# Tuning a minibinder against a histidine kinase domain

The target is a signal transduction histidine kinase dimerisation/phosphoacceptor domain-containing protein from Streptosporangiaceae, possibly just one domain of it.

Target sequence: MSAISTSEPRPCTYLLDAMAGELELINHGDTGRRMTEATDAAATRLVRAINAALARSEEAEKRTRCLLEEQCRLGADAAHALRTPVAALRAELEEAVLNPGHVDLDELLSRTLSAVGRLQEVIEQLQLLASPSVAVLEAGGYGDRLRRFAPR

Starting binder, 81 residues: FFLLKILEKILKRFKRFIKKLAKRAKKKGFKDPKKVLRTLWRFLEDLIKLIFSIAFSSDGSGSFVSRHDRRRRRRRRRRRR

Computed backbone of the complex, before any changes:
């Protein structure tokens, strides 16, 4: 009961309550917000340590979000780039299954190998885009080869 | 990206199989054309499933998988009860 008295709050209790309030605002979604610097030497060190940890947390969150977005984009690009050659291969195999007497199996195997080759090229290009080396090469201006793929 | 690596491995194995089959067919012909077609069809089905898995992962920003899978799982629960 006497601890509720506000006529002379202990300095560390008052400061901790203020700091907790600021942290609650940050935890509720304002991840770019930082704690207000204190004038007290001990509190200053604590606030700066907390703000440094918040900066690292924000950077890690941004990187995670960026990686997730890149993975989603790469998956969408992969699905679109692979759909056409797979659909063509499916159409040829369906025809062969429905009309086995009209199929030249040597030609079918040759066309299947060609389709697999095209699929392998698409996958290789997509894997290069997912590599950190590809990101560095694009930053260095060596992007003409990479722009030959058609992500959409 | 694990799904792309899995797809690459599957394509490599399939390519080797087709090359072996084509090489054997040039020397001896096809022993069982229906088996060749069934094998190619099974590979295609596996490939399509993997491509759909990649697409569902990339399209997971909203009511993606839960919209489709949730409907199926609800129907199974009701039928069992």
């Amino acid at each position: 009961m006497s601890a509720i008295s506000t006529s002379e709050p202990r300095p560390c209790t008052y400061l901790l309550d203020a700091m907790a309030g600021e942290l609650e605002l940050i935890n509720h979604g304002d991840t770019g917000r930082r704690m207000t610097e204190a004038t007290d030497a001990a509190a200053t060190r604590l606030v700066r340590a907390i703000n440094a940890a918040l900066a690292r947390s924000e950077e890690a969150e941004k990187r995670t979000r960026c990686l997730l977005e890149e993975q989603c984009r790469l998956g969408a690009d992969a699905a679109h780039a692979l759909r056409t050659p797979v659909a063509a291969l499916r159409a040829e195999l369906e025809e062969a299954v429905l009309n086995p007497g009209h199929v030249d199996l040597d030609e079918l195997l040759s066309r299947t190998l060609s389709a697999v080759g095209r699929l392998q090229e698409v996958i290789e290009q997509l894997q290069l885009l997912a590599s950190p080396s590809v990101a560095v090469l694009e930053a260095g201006g060596y992007g003409d080869r990479l722009r030959r793929f058609a992500p959409r | 990206f694990f799904l792309l690596k899995i797809l690459e491995k599957i394509l490599k194995r399939f390519k080797r199989f087709i090359k072996k089959l084509a090489k054997r067919a040039k020397k001896k012909g096809f022993k069982d054309p229906k088996k060749v077609l069934r094998t190619l069809w099974r590979f295609l089905e596996d490939l399509i499933k993997l491509i759909f898995s990649i697409a569902f992962s990339s399209d997971g920003s909203g009511s993606f998988v839960s919209r489709h899978d949730r409907r199926r799982r609800r129907r199974r629960r009701r039928r069992r009860r």

The site is a long, mostly helical surface, where hydrophobic target residues such as V86, L93, L105, L109 and V116 are accompanied by the polar R90, E94, Q120 and Q127. The binder lays two helices along it, with helix 1 mainly covering target residues 109 to 127 and helix 2 covering 72 to 105. Nothing here has been assayed: the structures and all effects on binding are model predictions.

Each trial mutates the incumbent, meaning the best binder so far, and its mutations carry forward only if it ranks better.

## 1. W41Y

W41Y leaves predicted binding about the same. In helix 2, the tryptophan lies against target R90, L93 and E94. Tyrosine gives up L93 but hydrogen bonds to R90 and E94, while binder E45 gains a salt bridge to R90. The polar gains may offset packing lost here and elsewhere. The starting design stays.

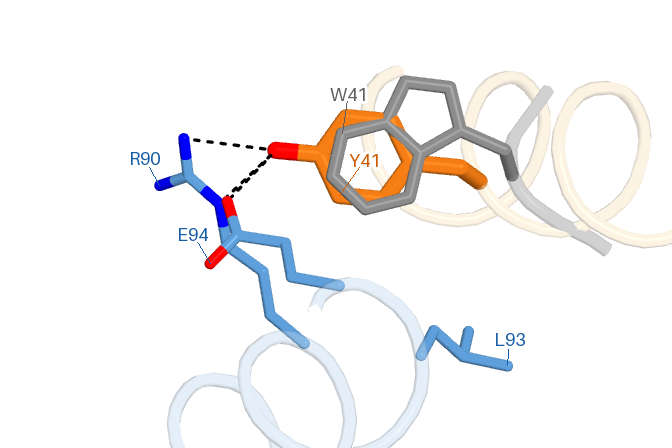
W41Y beside target R90, L93 and E94, with the old side chain in gray, the new one in orange and target residues in blue. Dashes in these pictures mark polar contacts in a single prediction; only those that persist from model to model count as bonds in the text.

## 2. A22Q and L44A

A22Q with L44A is predicted to strengthen binding, and both enter the incumbent. In helix 1, the alanine hardly reaches target L109, whereas glutamine rests against it and hydrogen bonds to S110. In helix 2, shortening L44 gives up most of its contact with target R90 and L93, but binder I48 now meets R90. Either the longer reach or the reduced bulk could be responsible.

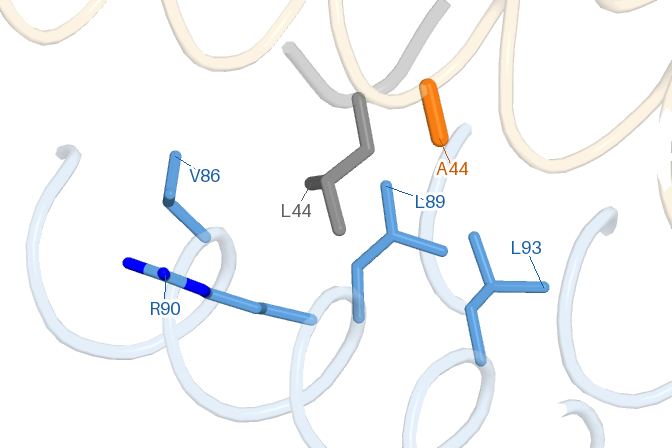
L44A with target V86, L89, R90 and L93.

## 3. P33L and I54V

P33L and I54V together rank about level with the incumbent, so neither is kept. Early in helix 2, leucine touches target L105 just as proline does. Toward the far end, position 54 only grazes the target, at A78 before and G75 after. Neither side chain takes on much of a new role.

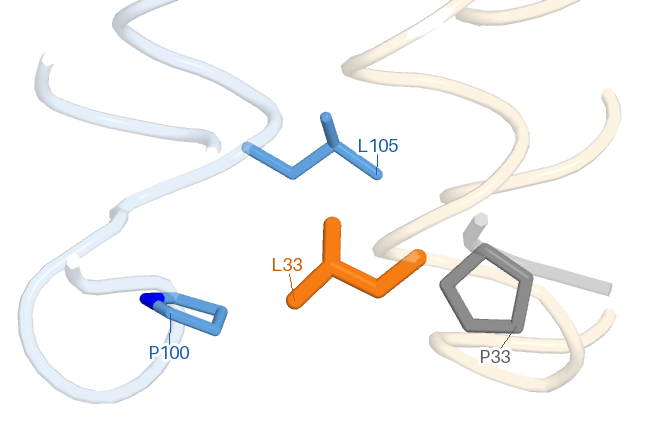
P33L with target P100 and L105.

## 4. F14H and L21M

With F14H and L21M, computed binding goes down. The phenylalanine in helix 1 covers target T112 and V116, while histidine finds no stable partner, and binder I18 also loses T112. Methionine keeps position 21 against target L109. The likelier culprit is the smaller, more polar ring on a largely nonpolar patch, though the pair doesn't isolate it.

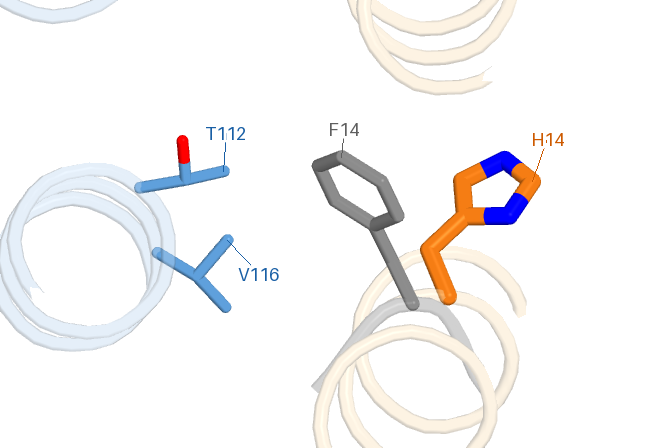
F14H with target T112 and V116.

## 5. E8M and F30K

E8M plus F30K is predicted to impair binding. Position 8 in helix 1 exchanges a hydrogen bond to target Q127 for packing against Q120, I123 and E124. In the loop between the binder's helices, F30 sits on target L105 and L109, and lysine holds neither. A charged side chain is a poor match for those leucines, but either mutation could contribute.

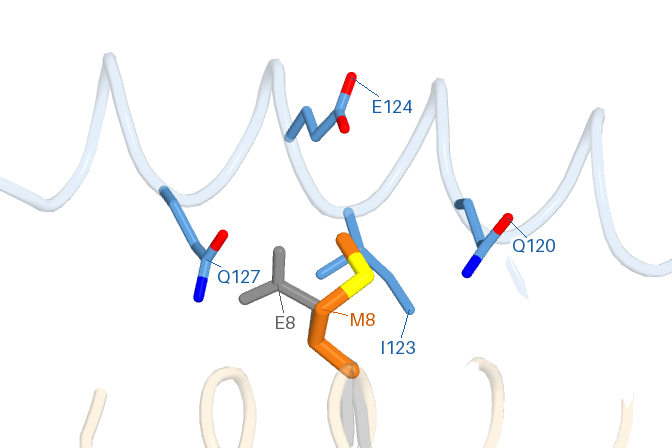
E8M with target Q120, I123, E124 and Q127.

## 6. S58R

S58R makes no real difference to computed binding and is dropped. The serine, late in helix 2, lies against target G75, while arginine only brushes Q71. Its added length and charge find no firm partner at this edge of the site.

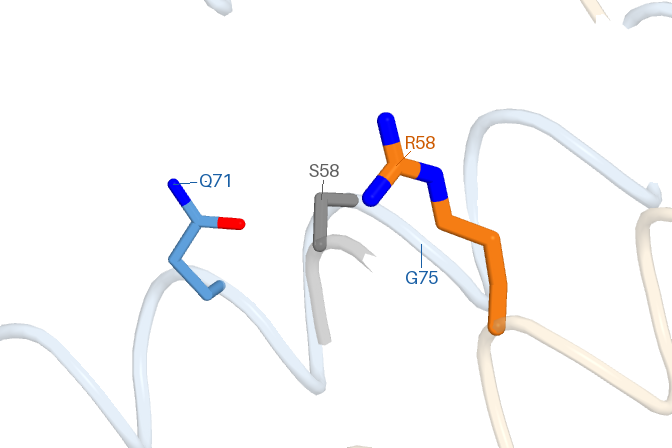
S58R with target Q71 and G75, the old binder overlaid on the new pose.

## 7. L21Q

L21Q ranks better and joins A22Q and L44A in the incumbent. Leucine and glutamine both contact target L109 from helix 1. Elsewhere, binder I48 gains target A87 and binder P33 loses target L105. Glutamine may suit a partly exposed spot, packing with its methylenes while its amide faces water, but the contacts don't clearly explain the gain.

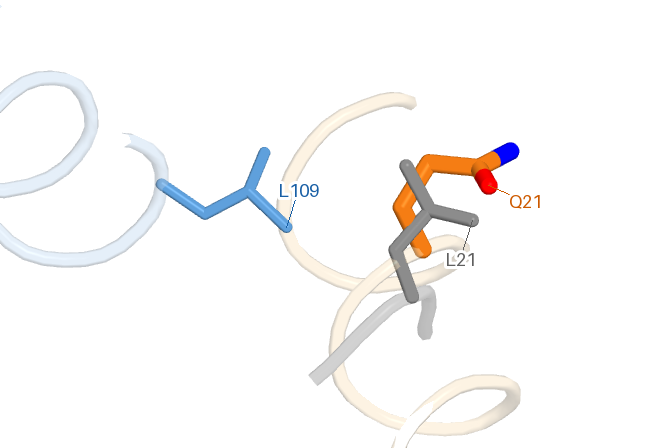
L21Q with target L109.

## 8. L11Y and A44F

Combining L11Y and A44F is predicted to weaken binding severely. In helix 1, tyrosine keeps the leucine's contacts with target V116, Q120 and I123 but loses L119. Phenylalanine at 44 reaches target V86, L89 and L93 as well as the alanine's partner, R90.

The pose shifts, however, separating binder L37 from target P100 and binder I48 from A87, and breaking the salt bridge from binder E45 to R90. One or both rings are probably too bulky for the existing fit.

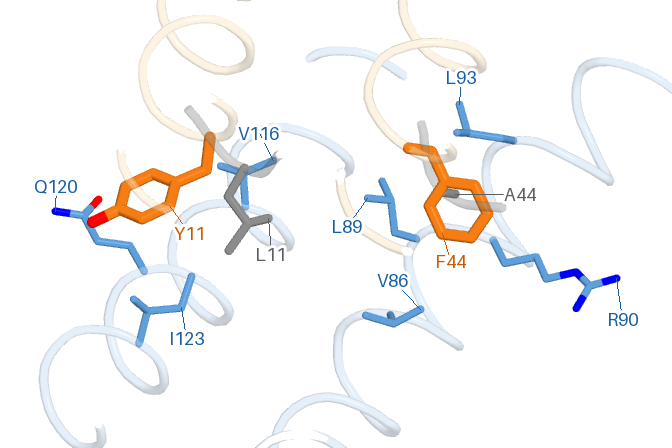
L11Y and A44F with target V86, L89, R90, L93, V116, Q120 and I123.

## 9. E45V

E45V ranks worse. The glutamate in helix 2 forms a salt bridge with target R90, whereas valine makes no lasting contact. Binder A44 also loses R90, and binder I48 loses target A87. In this incumbent, the charge pair seems to help seat the surrounding stretch of helix.

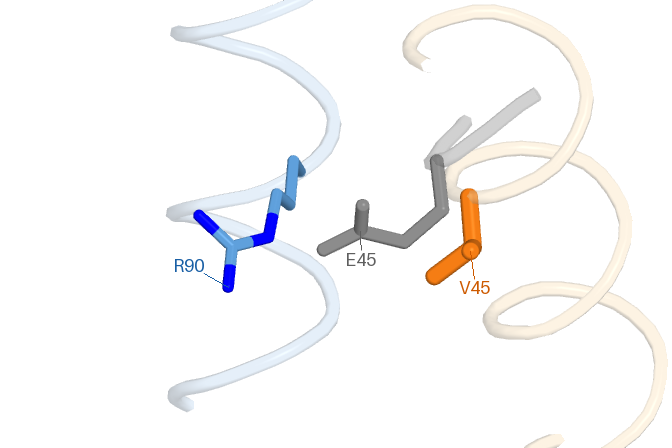
E45V with target R90.

## 10. F1N and W41Y

F1N with W41Y is predicted to improve binding, giving a new incumbent. At the binder's N terminus, phenylalanine touches target Q71 and A130. Asparagine lets go of A130 but hydrogen bonds to both the side chain and backbone of Q71. Tyrosine at 41 keeps the tryptophan's contacts with target L93, E94 and V97, and adds packing and a hydrogen bond to R90.

W41Y alone is neutral in trial 1, which hints at F1N. Nearby position 44 has changed since then, though, so the credit stays with the pair.

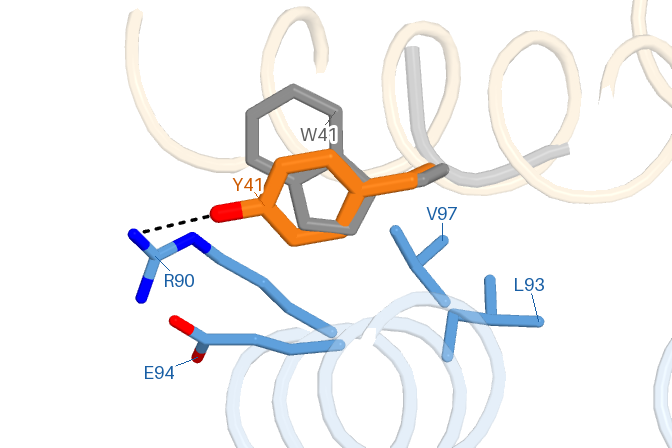
W41Y with target R90, L93, E94 and V97.

## 11. L4A and Q21G

L4A and Q21G send computed binding down. Both shorten side chains in helix 1. Position 4 moves from target L126 to Q127, glycine at 21 scarcely reaches target L109, and binder E8 loses its hydrogen bond to Q127 while approaching the like-charged E124. Lost packing, repulsion and glycine's low helix propensity are all plausible causes.

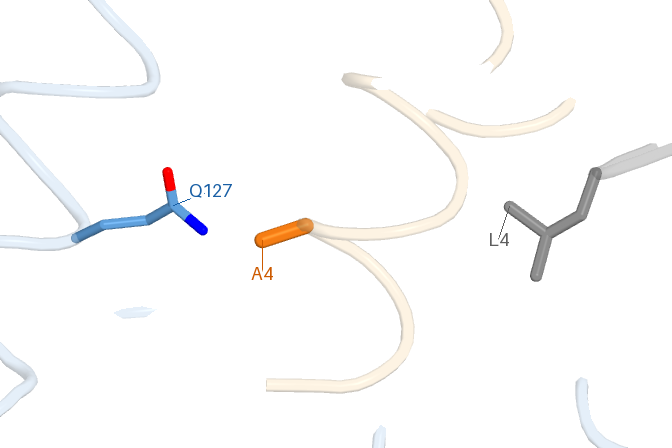
L4A with target Q127, the old binder overlaid on the new pose.

## 12. E8M

On its own, E8M leaves the ranking essentially unchanged and is not kept. The hydrogen bond to target Q127 again gives way to packing against Q120, I123 and E124, apparently an even trade. That points to F30K as the problem in trial 5, allowing for the different incumbent.

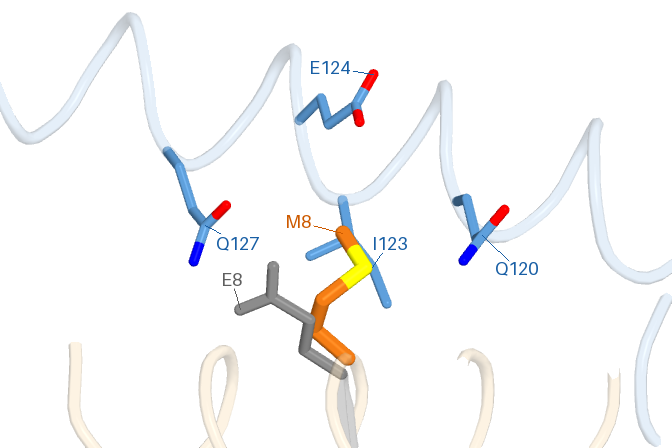
E8M among target Q120, I123, E124 and Q127.

## 13. K5D and E45V

With K5D and E45V, predicted binding holds steady and the incumbent stays. K5 in helix 1 has no regular partner, and aspartate only skims target Q127. Valine at 45 loses the salt bridge but, unlike in trial 9, stays against target R90, which may soften the loss. Binder Y41 also loses its hydrogen bond to R90, as does binder N1 to the target Q71 backbone, so the contacts don't fully explain the tie.

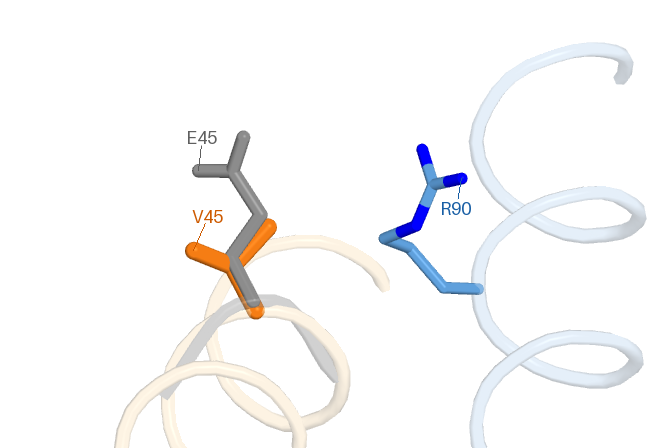
E45V beside target R90.

## 14. F2I and E8M

F2I paired with E8M ranks about the same, and neither carries forward. Position 2, at the start of helix 1, has no persistent target contact with either side chain. Methionine at 8 repeats its exchange of target Q127 for Q120, I123 and E124, in line with trial 12.

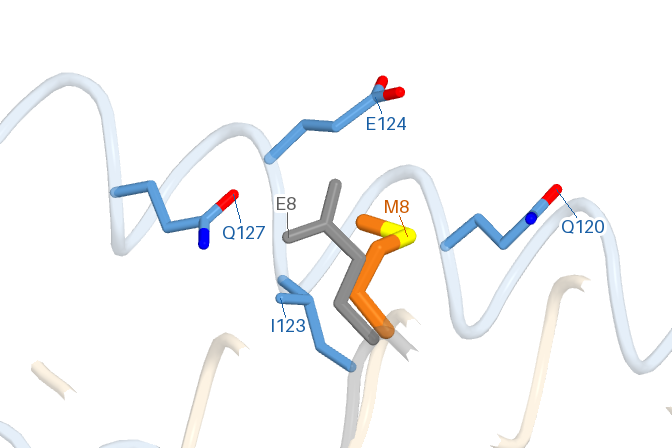
E8M beside target Q120, I123, E124 and Q127.

## 15. L47D and I48V

L47D and I48V are together predicted to weaken binding. In helix 2, L47 leans on target V86, which aspartate hardly reaches. Valine at 48 retains target V86 and R90 but loses A87, and binder F14 loses target L89. Placing a charge beside a hydrophobic patch is probably costly, although the shorter side chain at 48 may share the blame.

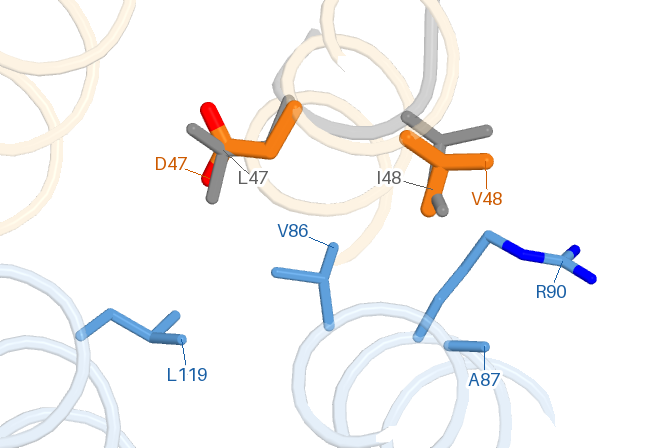
L47D and I48V with target V86, A87, R90 and L119.

## 16. F30L and E45Q

F30L with E45Q has little effect on computed binding, so the incumbent stands. Leucine in the loop keeps target L105 but gives up D106 and L109. Glutamine at 45 replaces the salt bridge to target R90 with a glancing contact. Set beside F30K, this suggests that some hydrophobic contact at 30 is enough, and the salt bridge again looks dispensable in this background.

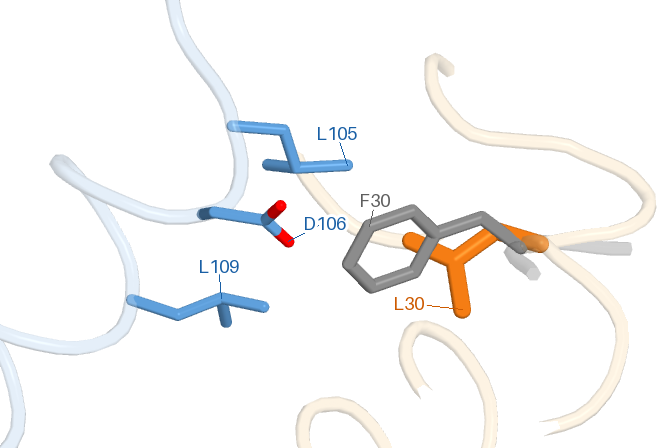
F30L with target L105, D106 and L109.

## The final design and what the target wants

The best design comes from trial 10 and carries F1N, L21Q, A22Q, W41Y and L44A. It ranks far better than the start, and its interface is predicted with confidence.

Final sequence: NFLLKILEKILKRFKRFIKKQQKRAKKKGFKDPKKVLRTLYRFAEDLIKLIFSIAFSSDGSGSFVSRHDRRRRRRRRRRRR

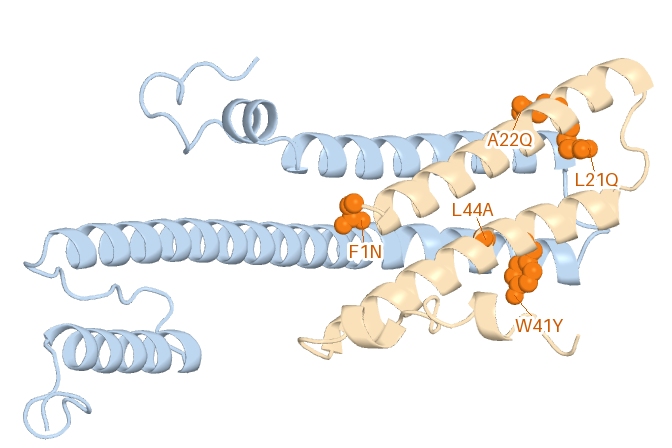
The whole final complex, with the target in pale blue, the binder in pale orange and side chains that differ from the start as orange spheres.

The predictions favor a hydrophobic face spanning both binder helices. L4, L7, L11, F14 and I18 follow the target from L126 back to L109, while L37, L40, L47, I48 and I51 cover it from L105 back to A79. Between the helices, binder position 30 appears to need a hydrophobic side chain against target L105, with phenylalanine or leucine serving.

Around that face, they favor polar residues: glutamines at 21 and 22 beside target L109, asparagine at 1 for target Q71, and tyrosine at 41 for target R90, with a small alanine nearby at 44. Of these, only Q21 shows a gain on its own. Glutamate at 45 is the safer choice opposite R90, though its value depends on context, and position 8 accepts glutamate or methionine.

The changes to avoid, each seen as part of a pair, are bulky rings at 11 and 44, polar or charged replacements at 14, 30 and 47, and trimming positions 4 and 21 to alanine and glycine.